The target is bacterial large ribosomal subunit protein uL29.

Target sequence: MKTKEMRDMTNAELDQRLAELKGELFNLRFQLATGQLENPLRIRNVRKDIARAKTIIRENELKQARA

Starting antibody Fv, numbered sequentially along each chain: VH: EVQLVQSGAEVKKPGESLKISCKGSGYTFTKYPLGWVRQMPGKGLEWMGDIIAKFSFPTYSEKFKVQVTISADKSISTAYLQWSSLKASDTAMYYCARTAYSKGSGPVFYIDYWGQGTLVTVSS VL: DIVMTQTPLSLSVTPGQPASISCRSSQSLLDSDGNNRLHWYLQKPGQSPQLLIYKASTRASGVPDRFSGSGSGTDFTLKISRVEAEDVGVYYCSQLYELPFTFGQGTKVEIK

In silico complex, binder last:
């Protein structure tokens, strides 16, 4: 679901989303370390979304280079 | 008092494995991410990654994620940095570093305490 | 990754004279709460780095008031109003705005 939605975004939109995800990751790591967050599941999901966004950005760059 | 005490200097050959340690004391070890910072001879500081010991949850700089493993044993308040196969380019000083936060509106992280460093020398 | 660029990379100062070090980031370090997530460290010869200034302008405990930090967003400055012999070392700016954390190249301060 989220991967499909990301593939419909421009690289500019993906860059903005990536910045948001990185900020969320930073805050979640603070919450995990201080005990405000009970488990790392959300952090793992955010890391997966970051990796997906980076992959799609790279794929779009390769498509653009071929065109 | 917060202290980060690292294992002693190492002299190794290429291809050997190595595990260096950082023991934290004077604070709740599981409450603060503990990071590793590399300083190559005559060079600047590079953040390699860190670990949240409570969950054995490491995070790596992309540059280092396939080169090293970061782990911790929270029962003895100790973090580890390890290589399965050292290269001459791994010759450096390695610091462990505690990440703290400032209180206030939003959290602001900063490194507040550093270990004494572990010199790793890898030569033929 | 956020690139941190320091200028100058080396600084030779007559004792008692001021020194100024610039740090520029490739992205704004100002967060939504108005905090600059930029920090300064000093590594004295043969020592581990130590925190000097955090949040761009707040001196760490025990740091003399001759050290001051300023700037916001992408441009930051560390000033030493009168350099003393004990201030010799390499100064690093660092961002802890996003992972991976990154450092400037360092500015070596020497006494001439």
């Amino acid at each position: 679901m989220k991967t499909k939605e990301m593939r419909d975004m421009t690289n500019a939109e993906l860059d903005q989303r990536l910045a948001e995800l990185k900020g969320e990751l930073f805050n979640l790591r603070f919450q995990l370390a201080t005990g405000q967050l009970e488990n790392p599941l959300r952090i793992r999901n955010v890391r997966k979304d970051i990796a997906r966004a980076k992959t799609i950005i790279r794929e779009n760059e390769l498509k653009q280079a071929r065109a | 008092e917060v202290q980060l005490v690292q294992s002693g200097a190492e002299v190794k050959k290429p291809g050997e494995s190595l595990k260096i340690s950082c023991k934290g004391s004077g604070y709740t070890f599981t409450k603060y991410p503990l990071g590793w910072v590399r300083q190559m001879p005559g060079k600047g500081l590079e953040w390699m990654g860190d670990i949240i010991a409570k969950f054995s949850f490491p995070t790596y700089s992309e540059k280092f994620k396939v080169q090293v493993t970061i782990s911790a044993d929270k029962s003895i308040s100790t973090a580890y940095l390890q290589w399965s196969s050292l290269k001459a380019s791994d010759t450096a000083m390695y610091y462990c570093a505690r990440t703290a936060y400032s209180k206030g509106s939003g959290p602001v992280f900063y490194i507040d305490y550093w270990g004494q460093g572990t010199l790793v020398t890898v030569s033929s | 990754d956020i690139v941190m660029t320091q200028t100058p990379l080396s600084l030779s100062v007559t004792p008692g004279q001021p020194a100024s070090i610039s740090c520029r980031s490739s992205q704004s370090l100002l967060d939504s709460d108005g905090n600059n997530r930029l920090h300064w460290y000093l590594q004295k010869p043969g020592q581990s780095p130590q925190l000097l200034i955090y949040k761009a302008s707040t001196r760490a405990s025990g740091v003399p008031d001759r050290f001051s930090g300023s700037g916001s967003g992408t441009d930051f400055t560390l000033k030493i109003s009168r350099v003393e012999a004990e201030d010799v070392g390499v100064y690093y700016c660092s961002q802890l705005y996003e992972l991976p954390f990154t450092f400037g190249q360092g500015t070596k301060v020497e006494i001439k």

The structures and binding effects described here may be plausible, but all are computed predictions, not measurements.

## Trial 1

Problem: Heavy-chain D50 forms a salt bridge with target R29, while light-chain R37 grazes target F26 and light-chain F101 rests against it. What happens with heavy-chain D50G plus light-chain R37Y and F101L?

Solution: Predicted binding is weaker, so the starting design remains the running best. The variant has no reliable pose. Glycine cannot form the salt bridge, which is a plausible cause, although either light-chain substitution could contribute.

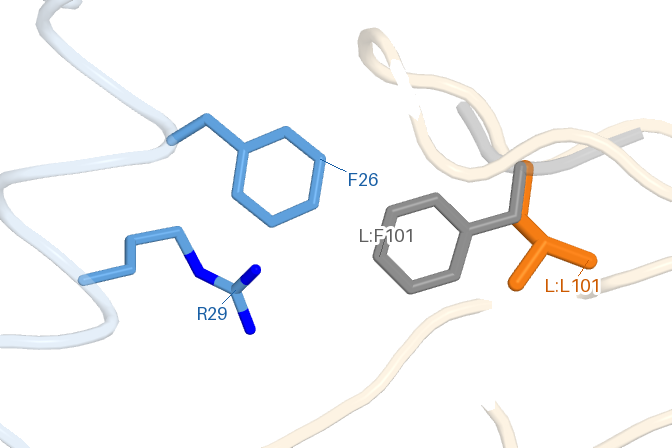
Light-chain F101L is overlaid on the earlier pose, with the old side chain gray, the new one orange, and target F26 and R29 blue. In every panel, a dashed line is a polar contact in that particular model; a bond that most other predictions lack is treated as absent in the text.

## Trial 2

Problem: Heavy-chain P33 sits against target A33, heavy-chain F55 covers target L32, E38, N39 and P40, and light-chain E98 brushes target K22 and F26. How do heavy-chain P33F and F55M fare with light-chain E98D?

Solution: The set is predicted to be beneficial and becomes the running best. Heavy-chain F33 meets target R29, heavy-chain M55 lies against target L32, P40 and I43, and light-chain D98 forms a salt bridge with target K22. Nearby, heavy-chain K54 gains a hydrogen bond to the target's L32 backbone, though heavy-chain F57 leaves target P40. Flexible methionine may suit this hydrophobic patch, and the charge pair may help, but no substitution can be credited alone.

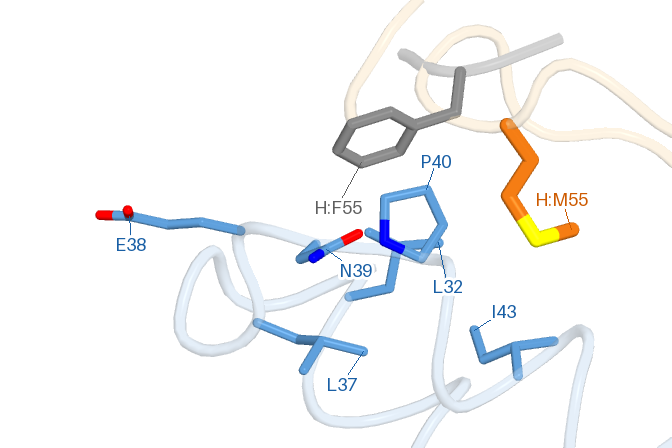
Heavy-chain F55M is shown with target L32, E38, N39, P40 and I43.

## Trial 3

Problem: Heavy-chain D50 pairs with target R29, which light-chain F101 only skims. What follows from heavy-chain D50H and light-chain F101M?

Solution: They are predicted to diminish binding greatly, and neither is kept. No dependable pose emerges. Histidine lacks a negative charge, so it is probably a poor partner for the arginine.

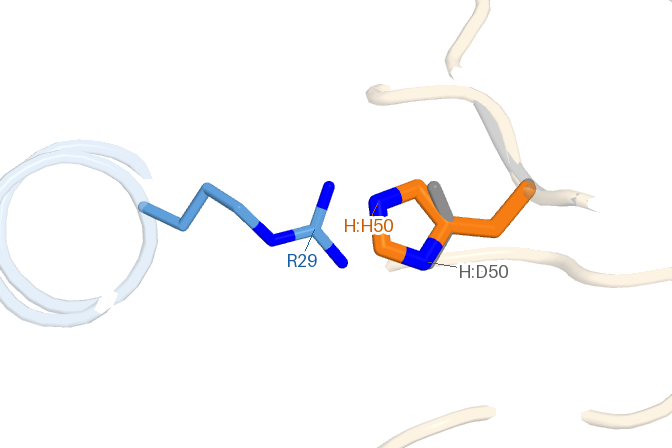
Heavy-chain D50H is overlaid on the earlier pose beside target R29.

## Trial 4

Problem: Heavy-chain K31 grazes target A33, and heavy-chain K54 leans on target L32 and hydrogen-bonds to its backbone. What do heavy-chain K31D and K54R do?

Solution: Predicted binding is stronger, and both carry forward. Heavy-chain D31 remains peripheral, while heavy-chain R54 keeps the hydrogen bond without the packing. Heavy-chain F33 adds contacts with target L32 and A33, and heavy-chain F57 regains target P40, but heavy-chain F57 and P58 both lose target R47. These mixed shifts do not clearly explain the gain.

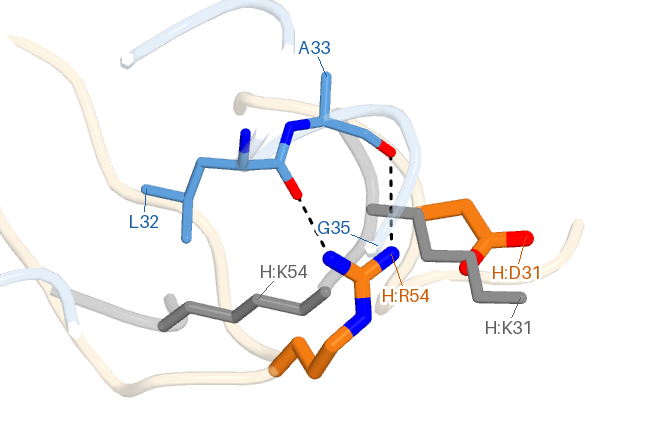
Heavy-chain K54R and K31D appear with target L32, A33 and G35.

## Trial 5

Problem: Heavy-chain R54 bonds to the target's L32 backbone, heavy-chain F57 covers target P40, I43 and R44, and heavy-chain K103 brushes target F30. What is the effect of heavy-chain R54V, F57V and K103M?

Solution: The trio is predicted to be strongly deleterious, leaving the running best unchanged. The variant cannot be placed with confidence. Valine offers neither arginine's hydrogen-bonding side chain nor phenylalanine's broad surface, so the two shortened residues may fail to reach the target.

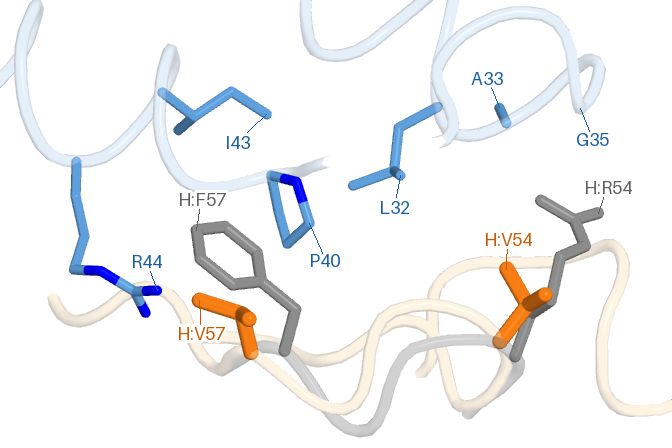
Heavy-chain F57V and R54V are overlaid on the earlier pose near target L32, P40, I43 and R44.

## Trial 6

Problem: Heavy-chain R54 hydrogen-bonds to the target's L32 backbone, and light-chain Y97 lightly touches target F26. How does the design respond to heavy-chain R54K and light-chain Y97K?

Solution: Predicted binding is far weaker, and the pair is dropped. There is no trustworthy pose to inspect. Lysine at heavy-chain 54 made the same bond earlier, so suspicion falls more on light-chain Y97K, which puts a charge near a hydrophobic patch.

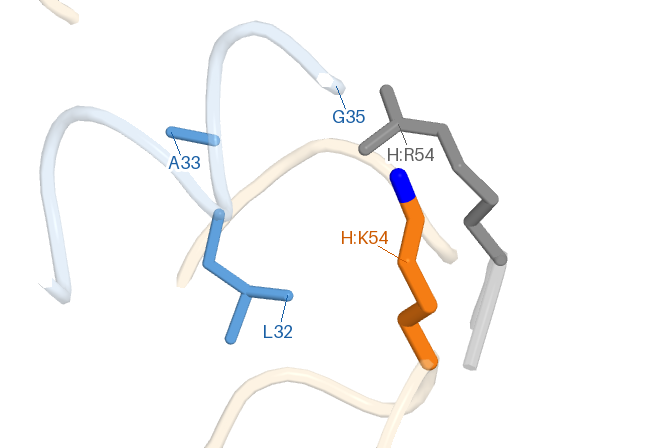
Heavy-chain R54K is shown beside target L32, A33 and G35.

## Trial 7

Problem: Heavy-chain D31 skims target A33, heavy-chain A100 has no consistent target contact, and light-chain F101 just reaches target R29. What comes of heavy-chain D31N and A100G with light-chain F101Y?

Solution: Together they are predicted to boost binding greatly, and all join the running best. Light-chain Y101 hydrogen-bonds to target R29, while the two new heavy-chain residues gain no contacts. Among other shifts, heavy-chain P58 recovers its backbone hydrogen bond to target R47, and heavy-chain F33 loses target L32 and A33. The tyrosine hydroxyl plausibly helps by giving the arginine another polar partner, although glycine could also alter the heavy-chain loop.

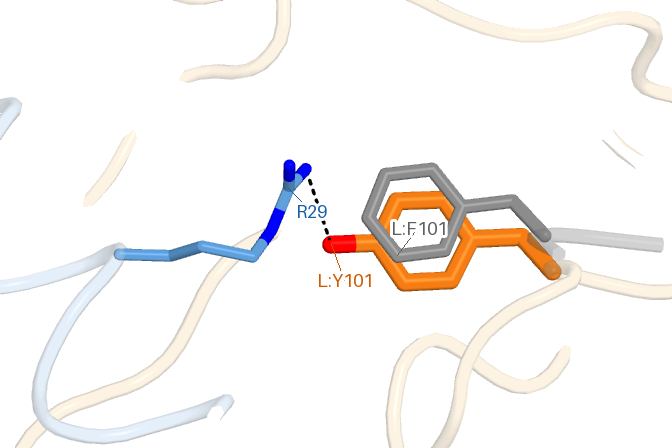
Light-chain F101Y is shown with target R29.

## Trial 8

Problem: Heavy-chain D50 pairs with target R29, heavy-chain P107 lies against target F26 and F30, and light-chain Y97 grazes target F26. What happens with heavy-chain D50R and P107G plus light-chain Y97S?

Solution: The running best stands, as predicted binding is much weaker. No credible pose is found. The new arginine probably repels target R29, and glycine may loosen the loop that meets the two phenylalanines.

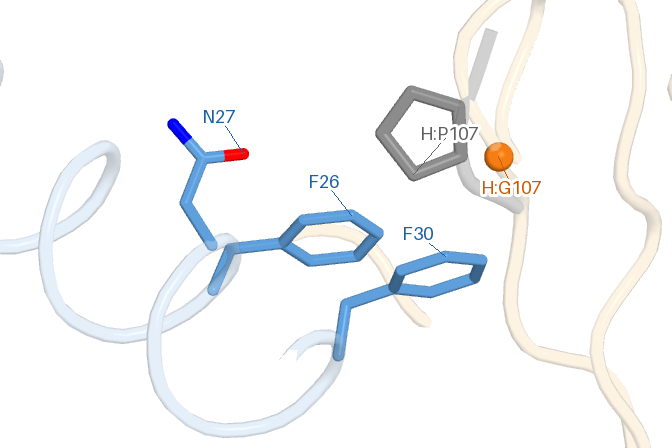
Heavy-chain P107G is overlaid on the earlier pose near target F26, N27 and F30.

## Trial 9

Problem: Heavy-chain F33 contacts target R29, heavy-chain R54 packs against and bonds to target L32, and heavy-chain M55 touches target L32 and P40. What if heavy-chain F33P, R54K and M55F restore the starting residues?

Solution: The reversion is predicted to be deleterious and is not kept. Proline contacts target A33 instead of R29, lysine has no steady partner, and phenylalanine again spans target L32, E38, N39 and P40. The backbone bond to target R47 also disappears. The lost hydrogen bonds and reduced cover for target R29 may outweigh the added packing.

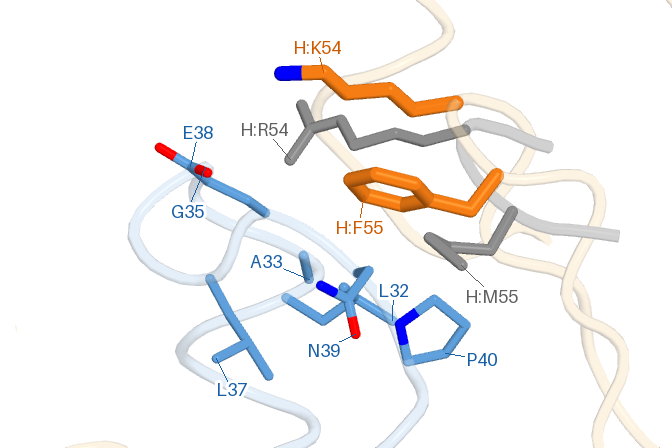
Heavy-chain M55F and R54K appear with target L32, E38, N39 and P40.

## Trial 10

Problem: Target R29 forms a salt bridge with heavy-chain D50 and rests against light-chain L99. How do heavy-chain D50T and light-chain L99D fare?

Solution: They are predicted to diminish binding sharply, so both are discarded. The variant's pose is uncertain. An acid at light-chain 99 apparently cannot stand in for the one at heavy-chain 50, perhaps because it sits differently and removes a nonpolar contact.

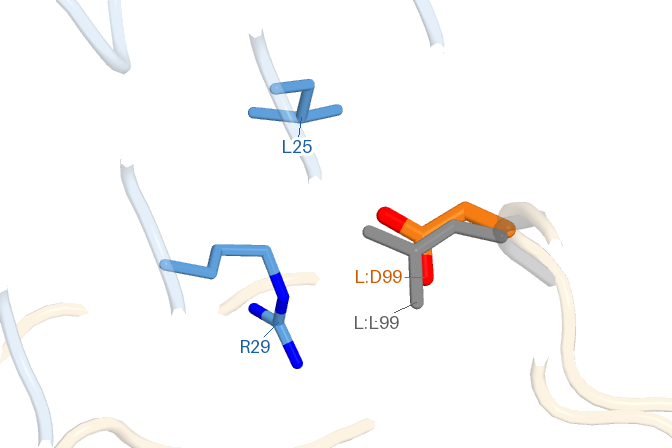
Light-chain L99D is overlaid on the earlier pose beside target L25 and R29.

## Trial 11

Problem: Heavy-chain F33 lies against target R29, and the backbone of heavy-chain P58 hydrogen-bonds to target R47. What do heavy-chain F33M and P58L do?

Solution: Predicted binding is far weaker, and the running best holds. No reliable pose shows why. Leucine retains the backbone carbonyl, but proline's rigidity may be what positions it, and losing the aromatic ring could also matter.

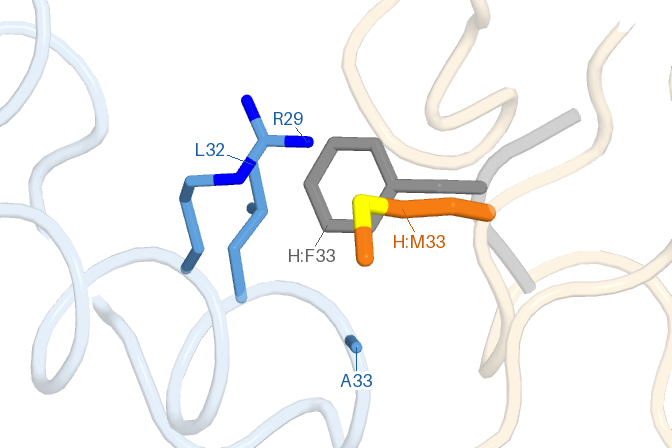
Heavy-chain F33M is shown with target R29, L32 and A33.

## Trial 12

Problem: Heavy-chain R54 touches target L32 and bonds to its backbone, heavy-chain K103 rests on target F30, and light-chain L99 meets target R29. What follows from heavy-chain R54L and K103L with light-chain L99M?

Solution: This set is predicted to be highly deleterious and is left behind. All three new residues keep the packing partners, and methionine adds target L25. However, the bond to the target's L32 backbone is gone, and heavy-chain I52 loses target A33. Extra hydrophobic surface seems not to compensate.

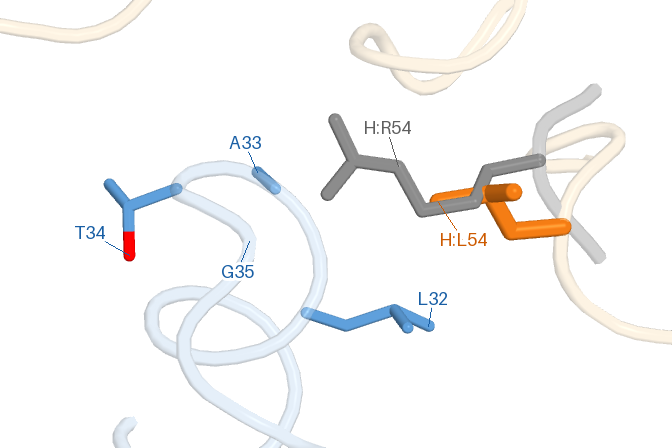
Heavy-chain R54L appears beside target L32, A33, T34 and G35.

## Trial 13

Problem: Target R29 packs against heavy-chain F33 and hydrogen-bonds to light-chain Y101. What is the effect of heavy-chain F33L and light-chain Y101F?

Solution: Neither carries forward, because predicted binding is much weaker. Leucine contacts target A33 instead, and phenylalanine, lacking the hydroxyl, hardly reaches target R29. Although heavy-chain T59 now packs against that arginine, weakening two of its partnerships is the likely cost, consistent with trial 7.

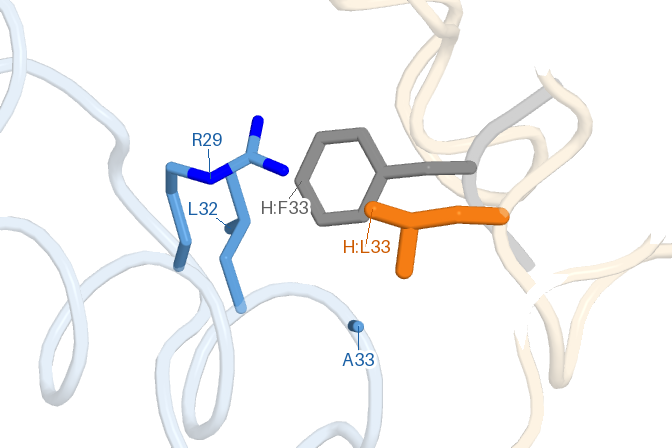
Heavy-chain F33L is shown near target R29, L32 and A33.

## Trial 14

Problem: Heavy-chain V108 brushes target F26 and F30, heavy-chain F109 nestles among target F26, R29 and F30, and light-chain R37 leans on target F26. What comes of heavy-chain V108I and F109T with light-chain R37A?

Solution: The combination is predicted to diminish binding severely and is dropped. It yields no convincing pose. Threonine and alanine are much smaller than the residues they replace, probably leaving the target's aromatic patch poorly covered.

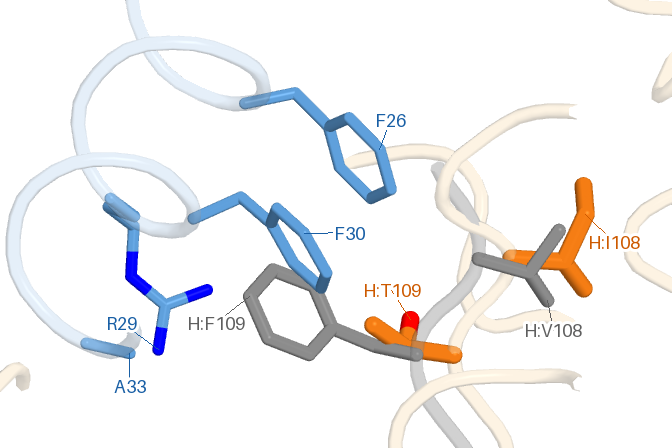
Heavy-chain F109T and V108I appear with target F26, R29, F30 and A33.

## Trial 15

Problem: Heavy-chain R54 holds target L32 through packing and a backbone hydrogen bond, while heavy-chain F109 contacts target F26, R29 and F30. How do heavy-chain R54Y and F109W fare?

Solution: Predicted binding is far weaker, so the running best stays. Tyrosine touches target L32 without the hydrogen bond. Tryptophan keeps the old contacts and adds target A33, but heavy-chain K103 loses target F30. The missing bond echoes trial 12, though the larger ring may also crowd its neighbors.

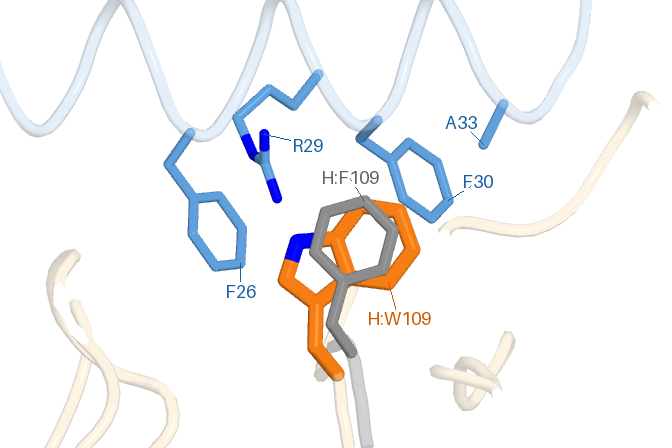
Heavy-chain F109W is shown among target F26, R29, F30 and A33.

## Trial 16

Problem: Heavy-chain F33 rests against target R29, and heavy-chain Y101 covers target F30, A33 and T34. What happens with heavy-chain F33M and Y101F?

Solution: The pair is predicted to be deleterious and is not adopted. Methionine still meets target R29, while phenylalanine keeps target F30 and T34 but loses A33. Heavy-chain R54 gains contacts with target G35, L37 and E38, including a salt bridge, yet heavy-chain M55 leaves target P40 and the backbone bond to target R47 breaks. This suggests a shifted fit that costs more than it gains.

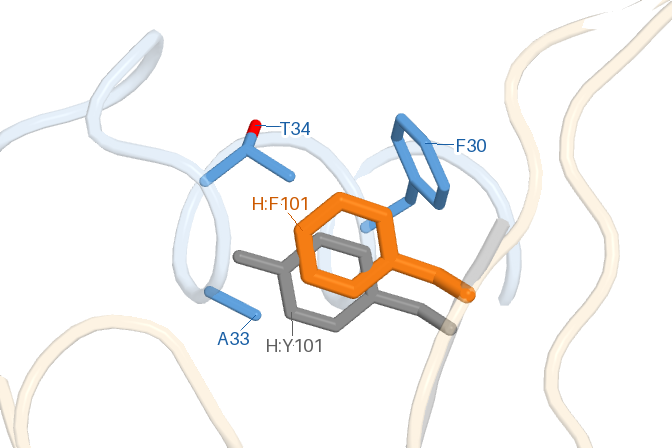
Heavy-chain Y101F appears with target F30, A33 and T34.

## What the predictions favor

The overall best design comes from trial 7, with far stronger predicted binding than the start. It carries heavy-chain K31N, P33F, K54R, F55M and A100G, plus light-chain E98D and F101Y.

Final sequence: VH: EVQLVQSGAEVKKPGESLKISCKGSGYTFTNYFLGWVRQMPGKGLEWMGDIIARMSFPTYSEKFKVQVTISADKSISTAYLQWSSLKASDTAMYYCARTGYSKGSGPVFYIDYWGQGTLVTVSS VL: DIVMTQTPLSLSVTPGQPASISCRSSQSLLDSDGNNRLHWYLQKPGQSPQLLIYKASTRASGVPDRFSGSGSGTDFTLKISRVEAEDVGVYYCSQLYDLPYTFGQGTKVEIK

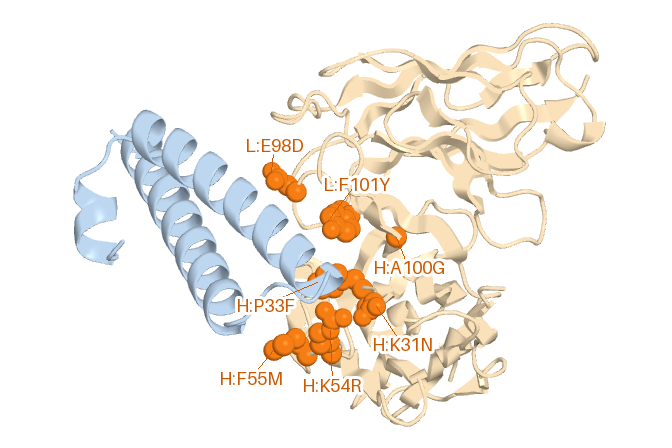
The final complex shows the target in pale blue and the binder in pale orange, with side chains that differ from the start as orange spheres.

The predictions favor surrounding target R29 with an acid at heavy-chain 50, hydroxyls from light-chain Y101 and heavy-chain T59, and nonpolar packing from heavy-chain F33 and light-chain L99. The helical patch at target F26 and F30 suits the rings of heavy-chain Y101, P107 and F109, flanked by the long side chains of heavy-chain K103 and light-chain R37.

Around target L32 and P40, the favored heavy-chain residues are hydrogen-bonding R54 and hydrophobic I52, M55 and F57, with P58 presenting its backbone to target R47. Light-chain D98 places an acid beside target K22.

Because the substitutions come in groups, each preference is an inference. Still, the predictions argue against removing the acid at heavy-chain 50, shrinking the contacting aromatic residues, or trading hydrogen bonds for hydrophobic bulk.